User: My target is an Smr domain-containing protein from the Bacteroidota/Chlorobiota group: MPYPRLEDDGTTVVLDLHGASVADALALARATLREAARRGRTYVRFIHGGSARRDAYRPGTIRQALHAWLDGRTAEAPIADAWRADGYLLLALTLPSHTDPTPIRLRDVQP
The starting design is a 92-residue minibinder: VTQKEKEEAYKAVQRLDMKMIGLGPDSPEAEQLIKESKELIEAVKKSKFSKLFDDPELKKILDDIENAKSEKEEYNLLRKALDRLAILIAEE

The predicted pose of the binder on its target:
């Protein structure tokens, strides 16, 4: 199956970013967060790899770029909270004004 | 139900469910999280949000929890209940 992949069950959007460039991954993550908030999702999960090995903290990885992006934003809507796990980043979103059950597709968050 | 009450209920459900997602059913915290999730669901059921429990999807999940055959199954079903409850609160 080709990457990136996006799955949306109406509560959680999962975006698998394996194989993307760092720039593309960050752009996709931003667009996905925006669309998840717009459709009233509760969570967004970004799967990025970059396990708990020491090199996971090095600059130039998707993990590091997402963490750097998050470090500037955890108190800002639509992000209510974050969980940084081994291999993924889970974001909890703020209370939405409405929900749209139509599933988000990867095409909705790509240029 | 006021907007502040919605926000507080949503945050409470979300905070607990996020811990359950992050730690998982195999974690040492799983038994305590099961207990906490049951207590939260009951608290919401006794609150101004009691009518949300008329939702057939939520009723089905709660019935499945009662019939769960393992701690892992129960954990995962409680997560589904919290997910559904968060959506119902948001739509209130």
């Amino acid at each position: 199956m080709p990457y990136p992949r996006l799955e949306d069950d109406g509560t959680t959007v999962v975006l698998d970013l394996h194989g993307a460039s760092v720039a593309d991954a960050l752009a996709l993550a931003r667009a996905t967060l925006r669309e998840a908030a717009r459709r009233g999702r509760t969570y967004v999960r970004f799967i990025h790899g970059g396990s708990a090995r020491r090199d996971a903290y090095r600059p130039g990885t998707i993990r590091q770029a997402l963490h750097a992006w998050l470090d500037g934003r955890t108190a800002e809507a639509p992000i209510a909270d974050a969980w940084r796990a081994d291999g993924y980043l889970l974001l909890a979103l703020t209370l939405p004004s409405h929900t749209d059950p139509t599933p988000i597709r990867l095409r909705d968050v790509q240029p | 139900v006021t907007q502040k009450e919605k926000e507080e209920a949503y945050k409470a459900v979300q905070r607990l469910d996020m811990k359950m997602i992050g730690l998982g059913p195999d974690s040492p915290e799983a038994e305590q999280l099961i207990k906490e999730s049951k207590e939260l669901i009951e608290a919401v059921k006794k609150s101004k949000f009691s009518k949300l429990f008329d939702d057939p999807e939520l009723k089905k999940i709660l019935d499945d929890i009662e019939n769960a055959k393992s701690e892992k199954e129960e954990y995962n079903l409680l997560r589904k209940a919290l997910d559904r409850l968060a959506i119902l609160i948001a739509e209130e």
How does it sit?

Advisor: All structures and binding changes here are computed, not measured. The binder's first helix lies across the target's strands and a neighboring loop. Binder K6, E7 and Y10 meet target loop residue L95; binder Q14, D17, M18 and I21 gather around target Y43; and binder L23 rests on target W83. The fifth helix reaches the target's loops at T11, P96 and T99.

User: Each step mutates the parent, meaning the best design so far. Binder E7 and Y10 lie against target L95, and Y10 also touches P96. Binder Y10, D17 and E91 hydrogen-bond to target T42, Y43 and T99, respectively. What is the expected outcome of E7Q/Y10A/D17I/E91D?

Advisor: Probably much diminished binding. The model finds no reliable placement. Removing a ring and a hydrogen-bonding carboxylate could both hurt, but their effects can't be separated.

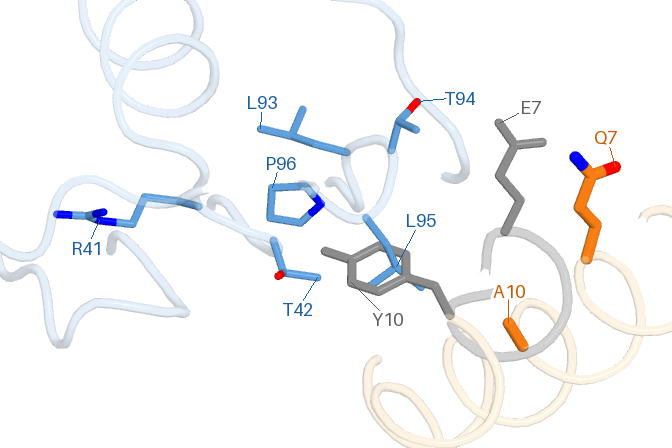
Y10A and E7Q near target T42, L95 and P96, with old side chains gray, new ones orange and target residues blue. Dashes in these pictures mark polar contacts in a single prediction; the description keeps to bonds found in a majority of the models.

User: Binder D17 packs against and hydrogen-bonds to target Y43. What does D17N alone do to affinity?

Advisor: It reduces predicted affinity. N17 only grazes the tyrosine, so the neutral amide seems to hold it less well in this setting.

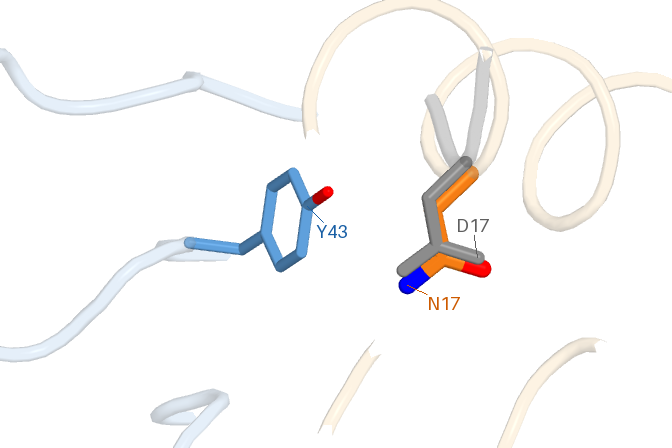
D17N beside target Y43.

User: Binder I21 rests on target Y43 and L90. Does I21L represent an improvement?

Advisor: No, a large predicted regression. Leucine keeps both partners, and binder M18 gains packing against target Y43, so the contacts don't explain it. Isoleucine's branching may simply fit better.

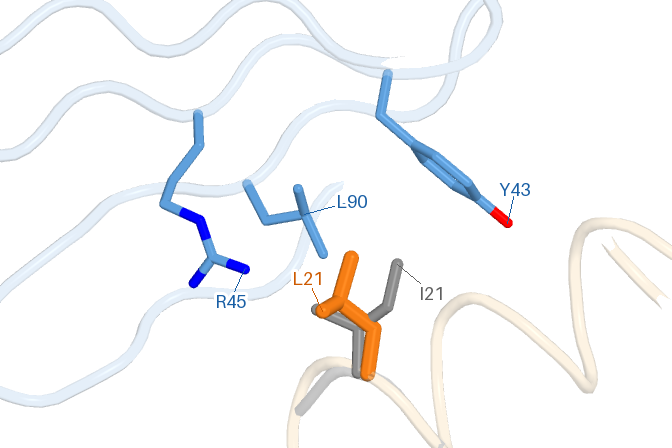
I21L with target Y43, R45 and L90.

User: Binder K6 touches target L95, while binder Y10 spans T42, L95 and P96. Describe the predicted consequence of K6Y/Y10T.

Advisor: Decline, and a steep one, with no dependable bound arrangement. Threonine keeps a hydroxyl but lacks tyrosine's reach, which may matter, though K6Y could also contribute.

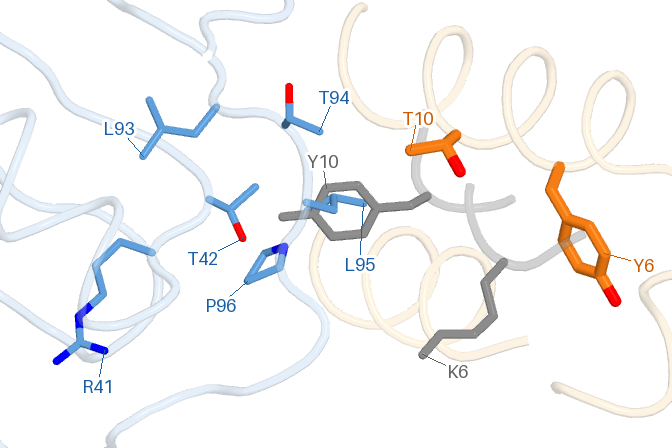
Y10T and K6Y near target T42, L95 and P96.

User: Binder E5 has no steady contact, Y10 and D17 hydrogen-bond to target T42 and Y43, and binder M18 covers target D81 to W83 and L90 to A92. What is expected of E5D/Y10F/D17N/M18F?

Advisor: Probably diminished binding. F18 keeps that patch and also packs against target Y43, but N17 hardly reaches Y43, and both F10 and binder Q14 lack their former hydrogen bonds to target T42. Those polar losses may be responsible.

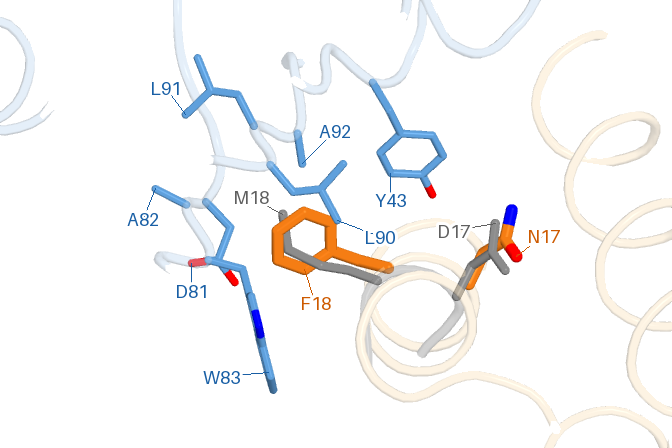
M18F and D17N with target Y43, W83, L90 and A92.

User: Binder L23 leans on target W83. What does L23I do to affinity?

Advisor: It lowers it, in the prediction. Isoleucine still meets the tryptophan, and binder M18 picks up packing with target Y43, so the contacts offer no clear cause.

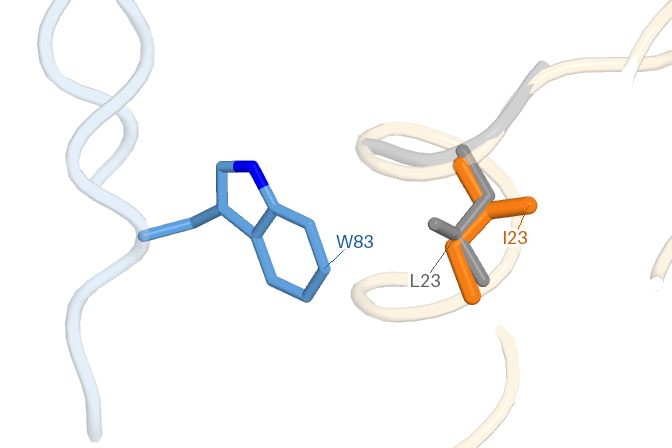
L23I beside target W83.

User: Binder Y10 bridges target T42 and the L95 loop. Binder Q14 hydrogen-bonds to the target backbone at T42 and L93 and contacts Y43 and A92. Is Y10T/Q14I an improvement?

Advisor: No, a major predicted regression, without a convincing docked structure. Isoleucine cannot replace glutamine's side-chain hydrogen bonds. Also, every variant so far without a ring at binder position 10 has lost its placement, though always with other mutations present.

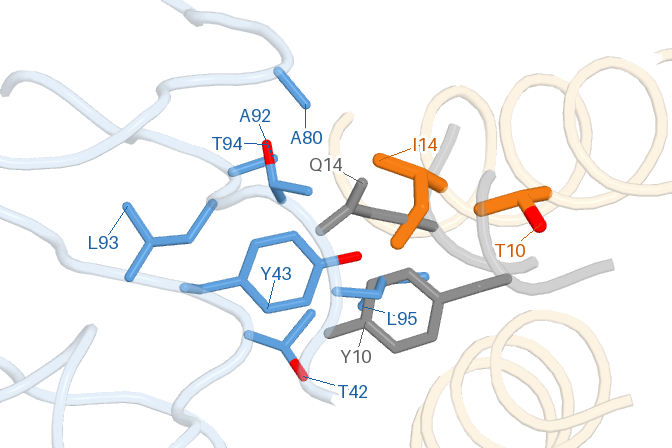
Q14I and Y10T near target T42, Y43, L93 and L95.

User: Binder M18 sits on the target's strands around L90 and A92, and binder I21 on Y43 and L90. What is predicted for M18W/I21V?

Advisor: Decline, a large one. The binder finds no trustworthy position. Tryptophan may be too bulky for this patch, valine too short to cover target L90, or both.

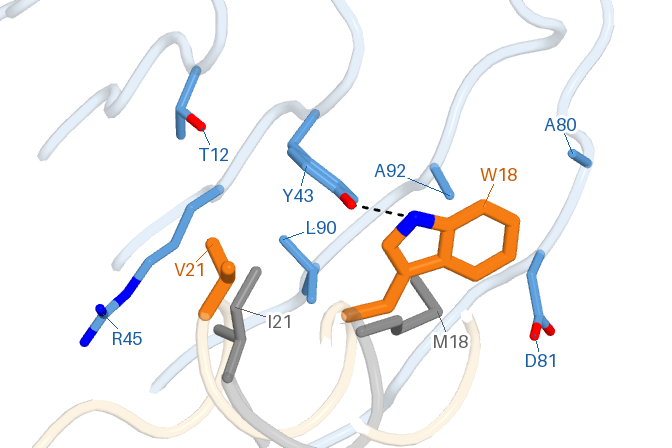
M18W and I21V near target Y43, D81, L90 and A92.

User: Binder M18 covers target D81 to W83 and L90 to A92, with a backbone hydrogen bond to Y43. What is the expected outcome of M18F alone?

Advisor: Probably improved binding, making this the new parent. F18 loses the hydrogen bond but keeps the patch and packs against target Y43, while binder E91 adds packing on target T99. A flat, rigid ring plausibly covers these strands better than flexible methionine. The earlier decline with M18F therefore seems due to its companion mutations.

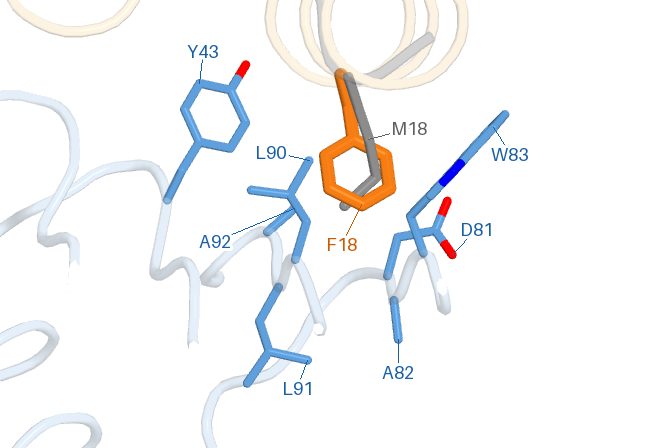
M18F with target Y43, W83, L90 and A92.

User: Binder Y10 meets target T42, L95 and P96. In the fifth helix, binder D83 touches target T11, A86 grazes T42, and E91 hydrogen-bonds to T99. What does Y10W/D83N/A86L/E91D do to affinity?

Advisor: It raises predicted affinity, and all four mutations join M18F in the parent. W10 gives up tyrosine's hydrogen bond but packs across target T42, T94, L95 and P96. N83 stays on target T11, L86 brushes T42 and Y43, and D91 adds a hydrogen bond to the T99 backbone. Binder F18 gains a backbone bond to target Y43 as Q14 loses one, and both shed some packing. Broader loop coverage may explain the gain, but no mutation is isolated.

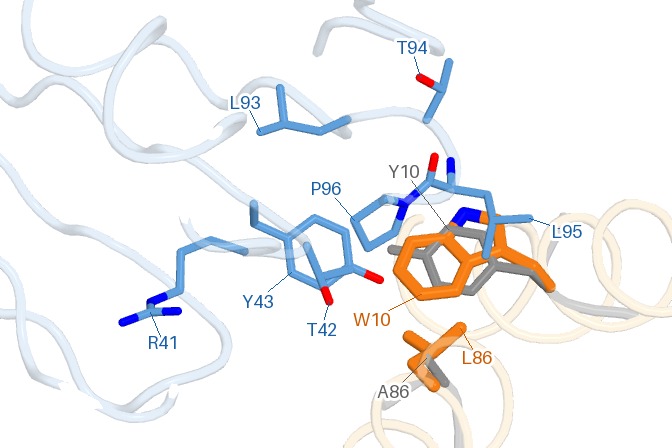
Y10W and A86L with target T42, Y43, T94, L95 and P96.

User: Binder D17 still hydrogen-bonds to target Y43, and binder G22 scarcely reaches target W83. Does D17N/G22I represent an improvement?

Advisor: Yes, a predicted improvement, and both are carried forward. I22 packs against target W83, which binder F18 leaves, and N17 now keeps the hydrogen bond to target Y43. Binder K6 and L86 gain packing, while Q14 trades its bond to target T42 for one to Y43. Since D17N alone hurts the starting design, the new hydrophobic side chain is a tempting explanation, but asparagine may also suit this parent better.

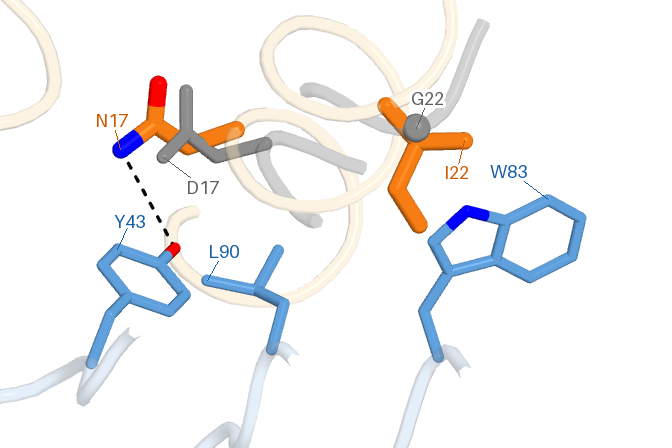
D17N and G22I with target Y43, W83 and L90.

User: Binder E7 touches target L95, F18 covers the patch around target L90, and binder I87 and D91 meet target T99. A verdict on the predicted effect of E7D/F18Y/I87P/D91W?

Advisor: Decline, a severe one. D7 stays on target L95, though binder K6 leaves it. Y18 hydrogen-bonds to the target's W83 backbone but loses A82. P87 only skims target G10 and T11, and W91 packs on target T99 and P101 without aspartate's hydrogen bonds. Those lost bonds, or proline straining the helix, could outweigh the new contacts.

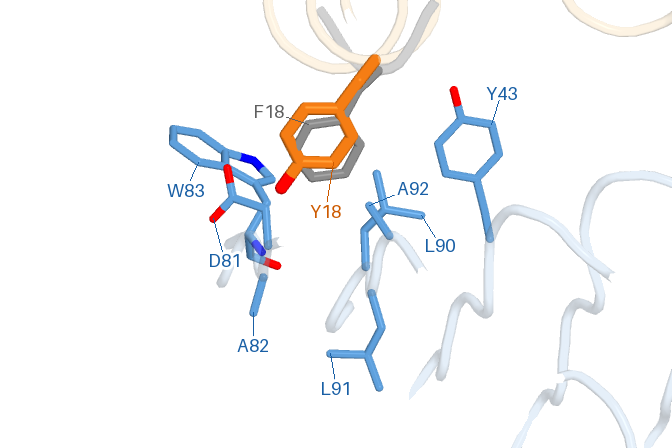
F18Y with target Y43, A82, W83 and L90.

User: Binder W10 spans target T42 and T94 to P96, and binder I22 rests on target W83. What is expected of W10F/I22G?

Advisor: Probably greatly diminished binding. F10 keeps only target L95 and P96, and G22 has just glancing contact with target W83 and Y88. Binder F18 and L23 take up W83, while D91 loosens on target T99. Both mutations remove hydrophobic surface, which likely matters.

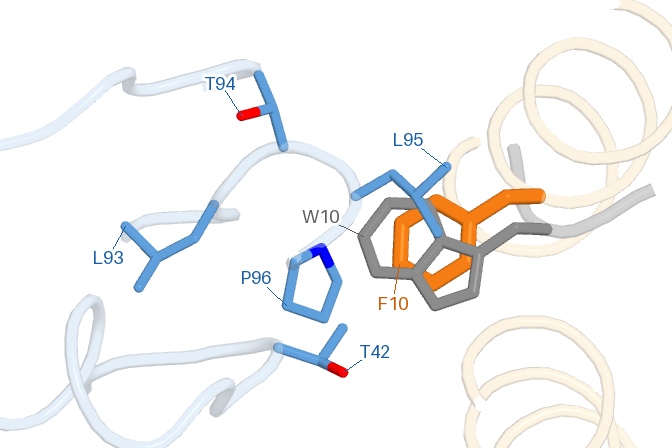
W10F with target T42, T94, L95 and P96.

User: Binder L86 now packs against target T42 and Y43. What does L86M do to affinity?

Advisor: It sharply reduces predicted affinity. Methionine keeps both partners; binder N17 loses packing on target Y43, and W10 gains target L93. These small shifts hardly account for the drop, though branched leucine may brace the site better than a flexible chain.

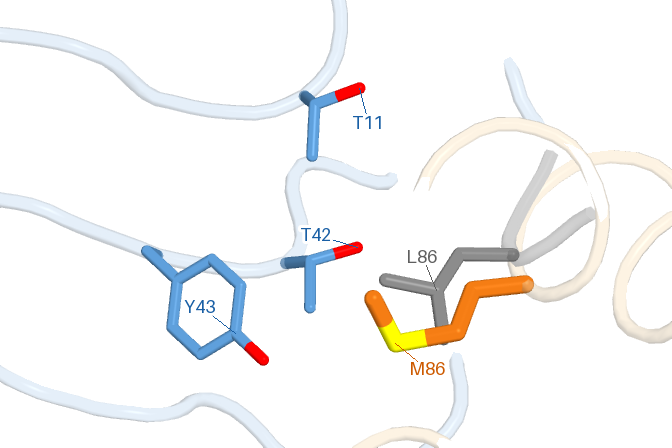
L86M with target T11, T42 and Y43.

User: Binder E7 lies against target L95, and binder D91 hydrogen-bonds to target T99, including its backbone. Is E7P/D91A an improvement?

Advisor: No, a predicted regression. P7 still touches L95, but A91 makes no lasting contact. Losing the polar anchor is a plausible cause, although proline could also disturb the first helix.

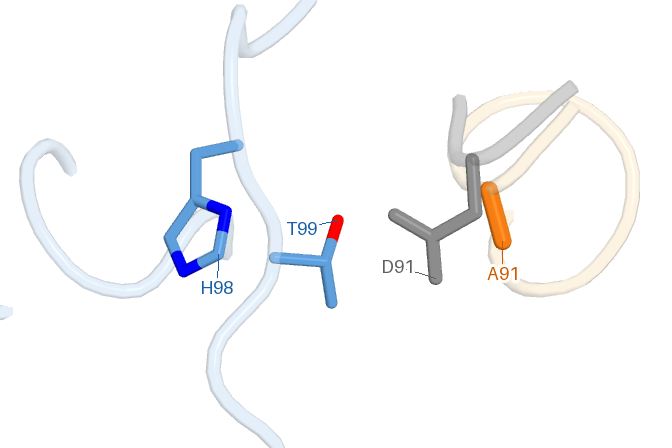
D91A near target H98 and T99.

User: Binder I87 packs against target T99, and binder A90 against target P96. Describe the predicted consequence of I87L/A90G.

Advisor: Decline, and a large one. L87 merely brushes target G10 and T11, G90 grazes target L95, and binder D91 loses its hold on target T99. The original pair may position the helix end against that loop, and glycine also tends to loosen helices.

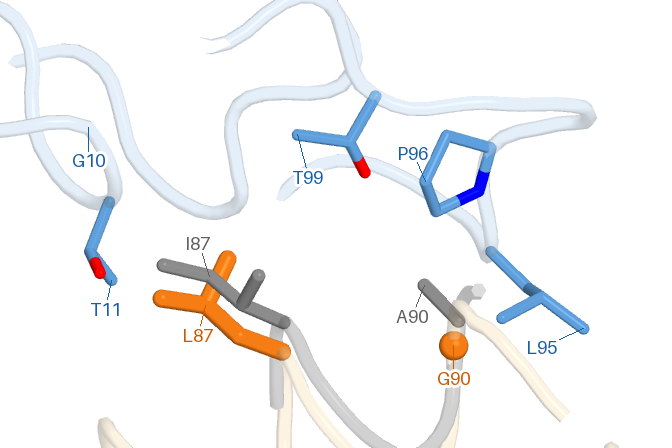
A90G and I87L with target G10, T11, L95, P96 and T99.

User: Binder E7 touches target L95, and binder I22 touches target W83. What is the expected outcome of E7Q/I22V?

Advisor: Probably much diminished binding. Both contacts persist and binder F18 regains target W83, so the cause is unclear. Valine's smaller surface or the lost charge could contribute.

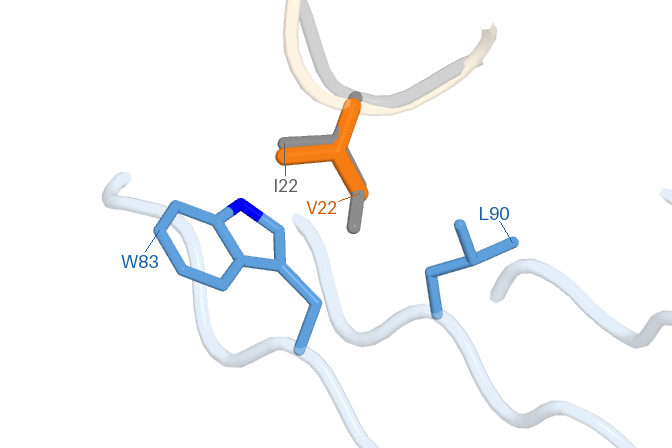
I22V with target W83 and L90.

User: Which design comes out best, and what does this target want?

Advisor: The best carries Y10W/D17N/M18F/G22I/D83N/A86L/E91D. It is predicted to bind far better than the start, with a confidently modelled interface.
Its sequence is: VTQKEKEEAWKAVQRLNFKMIILGPDSPEAEQLIKESKELIEAVKKSKFSKLFDDPELKKILDDIENAKSEKEEYNLLRKALNRLLILIADE

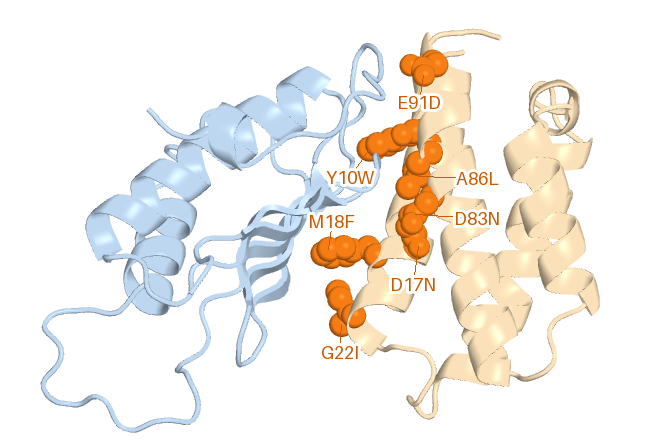
The final complex, with the target pale blue, the binder pale orange and side chains that differ from the start as orange spheres.

The predictions favor hydrophobic coverage of the target's strands and loop, held by polar anchors. On the binder's first helix, that means a large ring at 10, preferably tryptophan, across target T42 and T94 to P96; phenylalanine at 18 over target Y43, L90 and A92; isoleucine at 21 against target Y43 and L90; and isoleucine at 22 against target W83. Binder Q14 hydrogen-bonds to the target's L93 backbone, and position 17 offers a hydrogen bond to target Y43, through aspartate or, depending on context, asparagine.

On the fifth helix, they favor binder L86 against target T42 and Y43, with binder I87 and A90 packing on the target's loop and D91 hydrogen-bonding to target T99.

The predictions disfavor even the conservative swaps I21L, L23I and L86M, each tested alone. On weaker evidence, from combined mutations, they argue against small residues at binder positions 10 and 22, rings larger than phenylalanine at 18, loss of the polar side chains at 14 and 91, and new prolines or glycines in the contacting helices.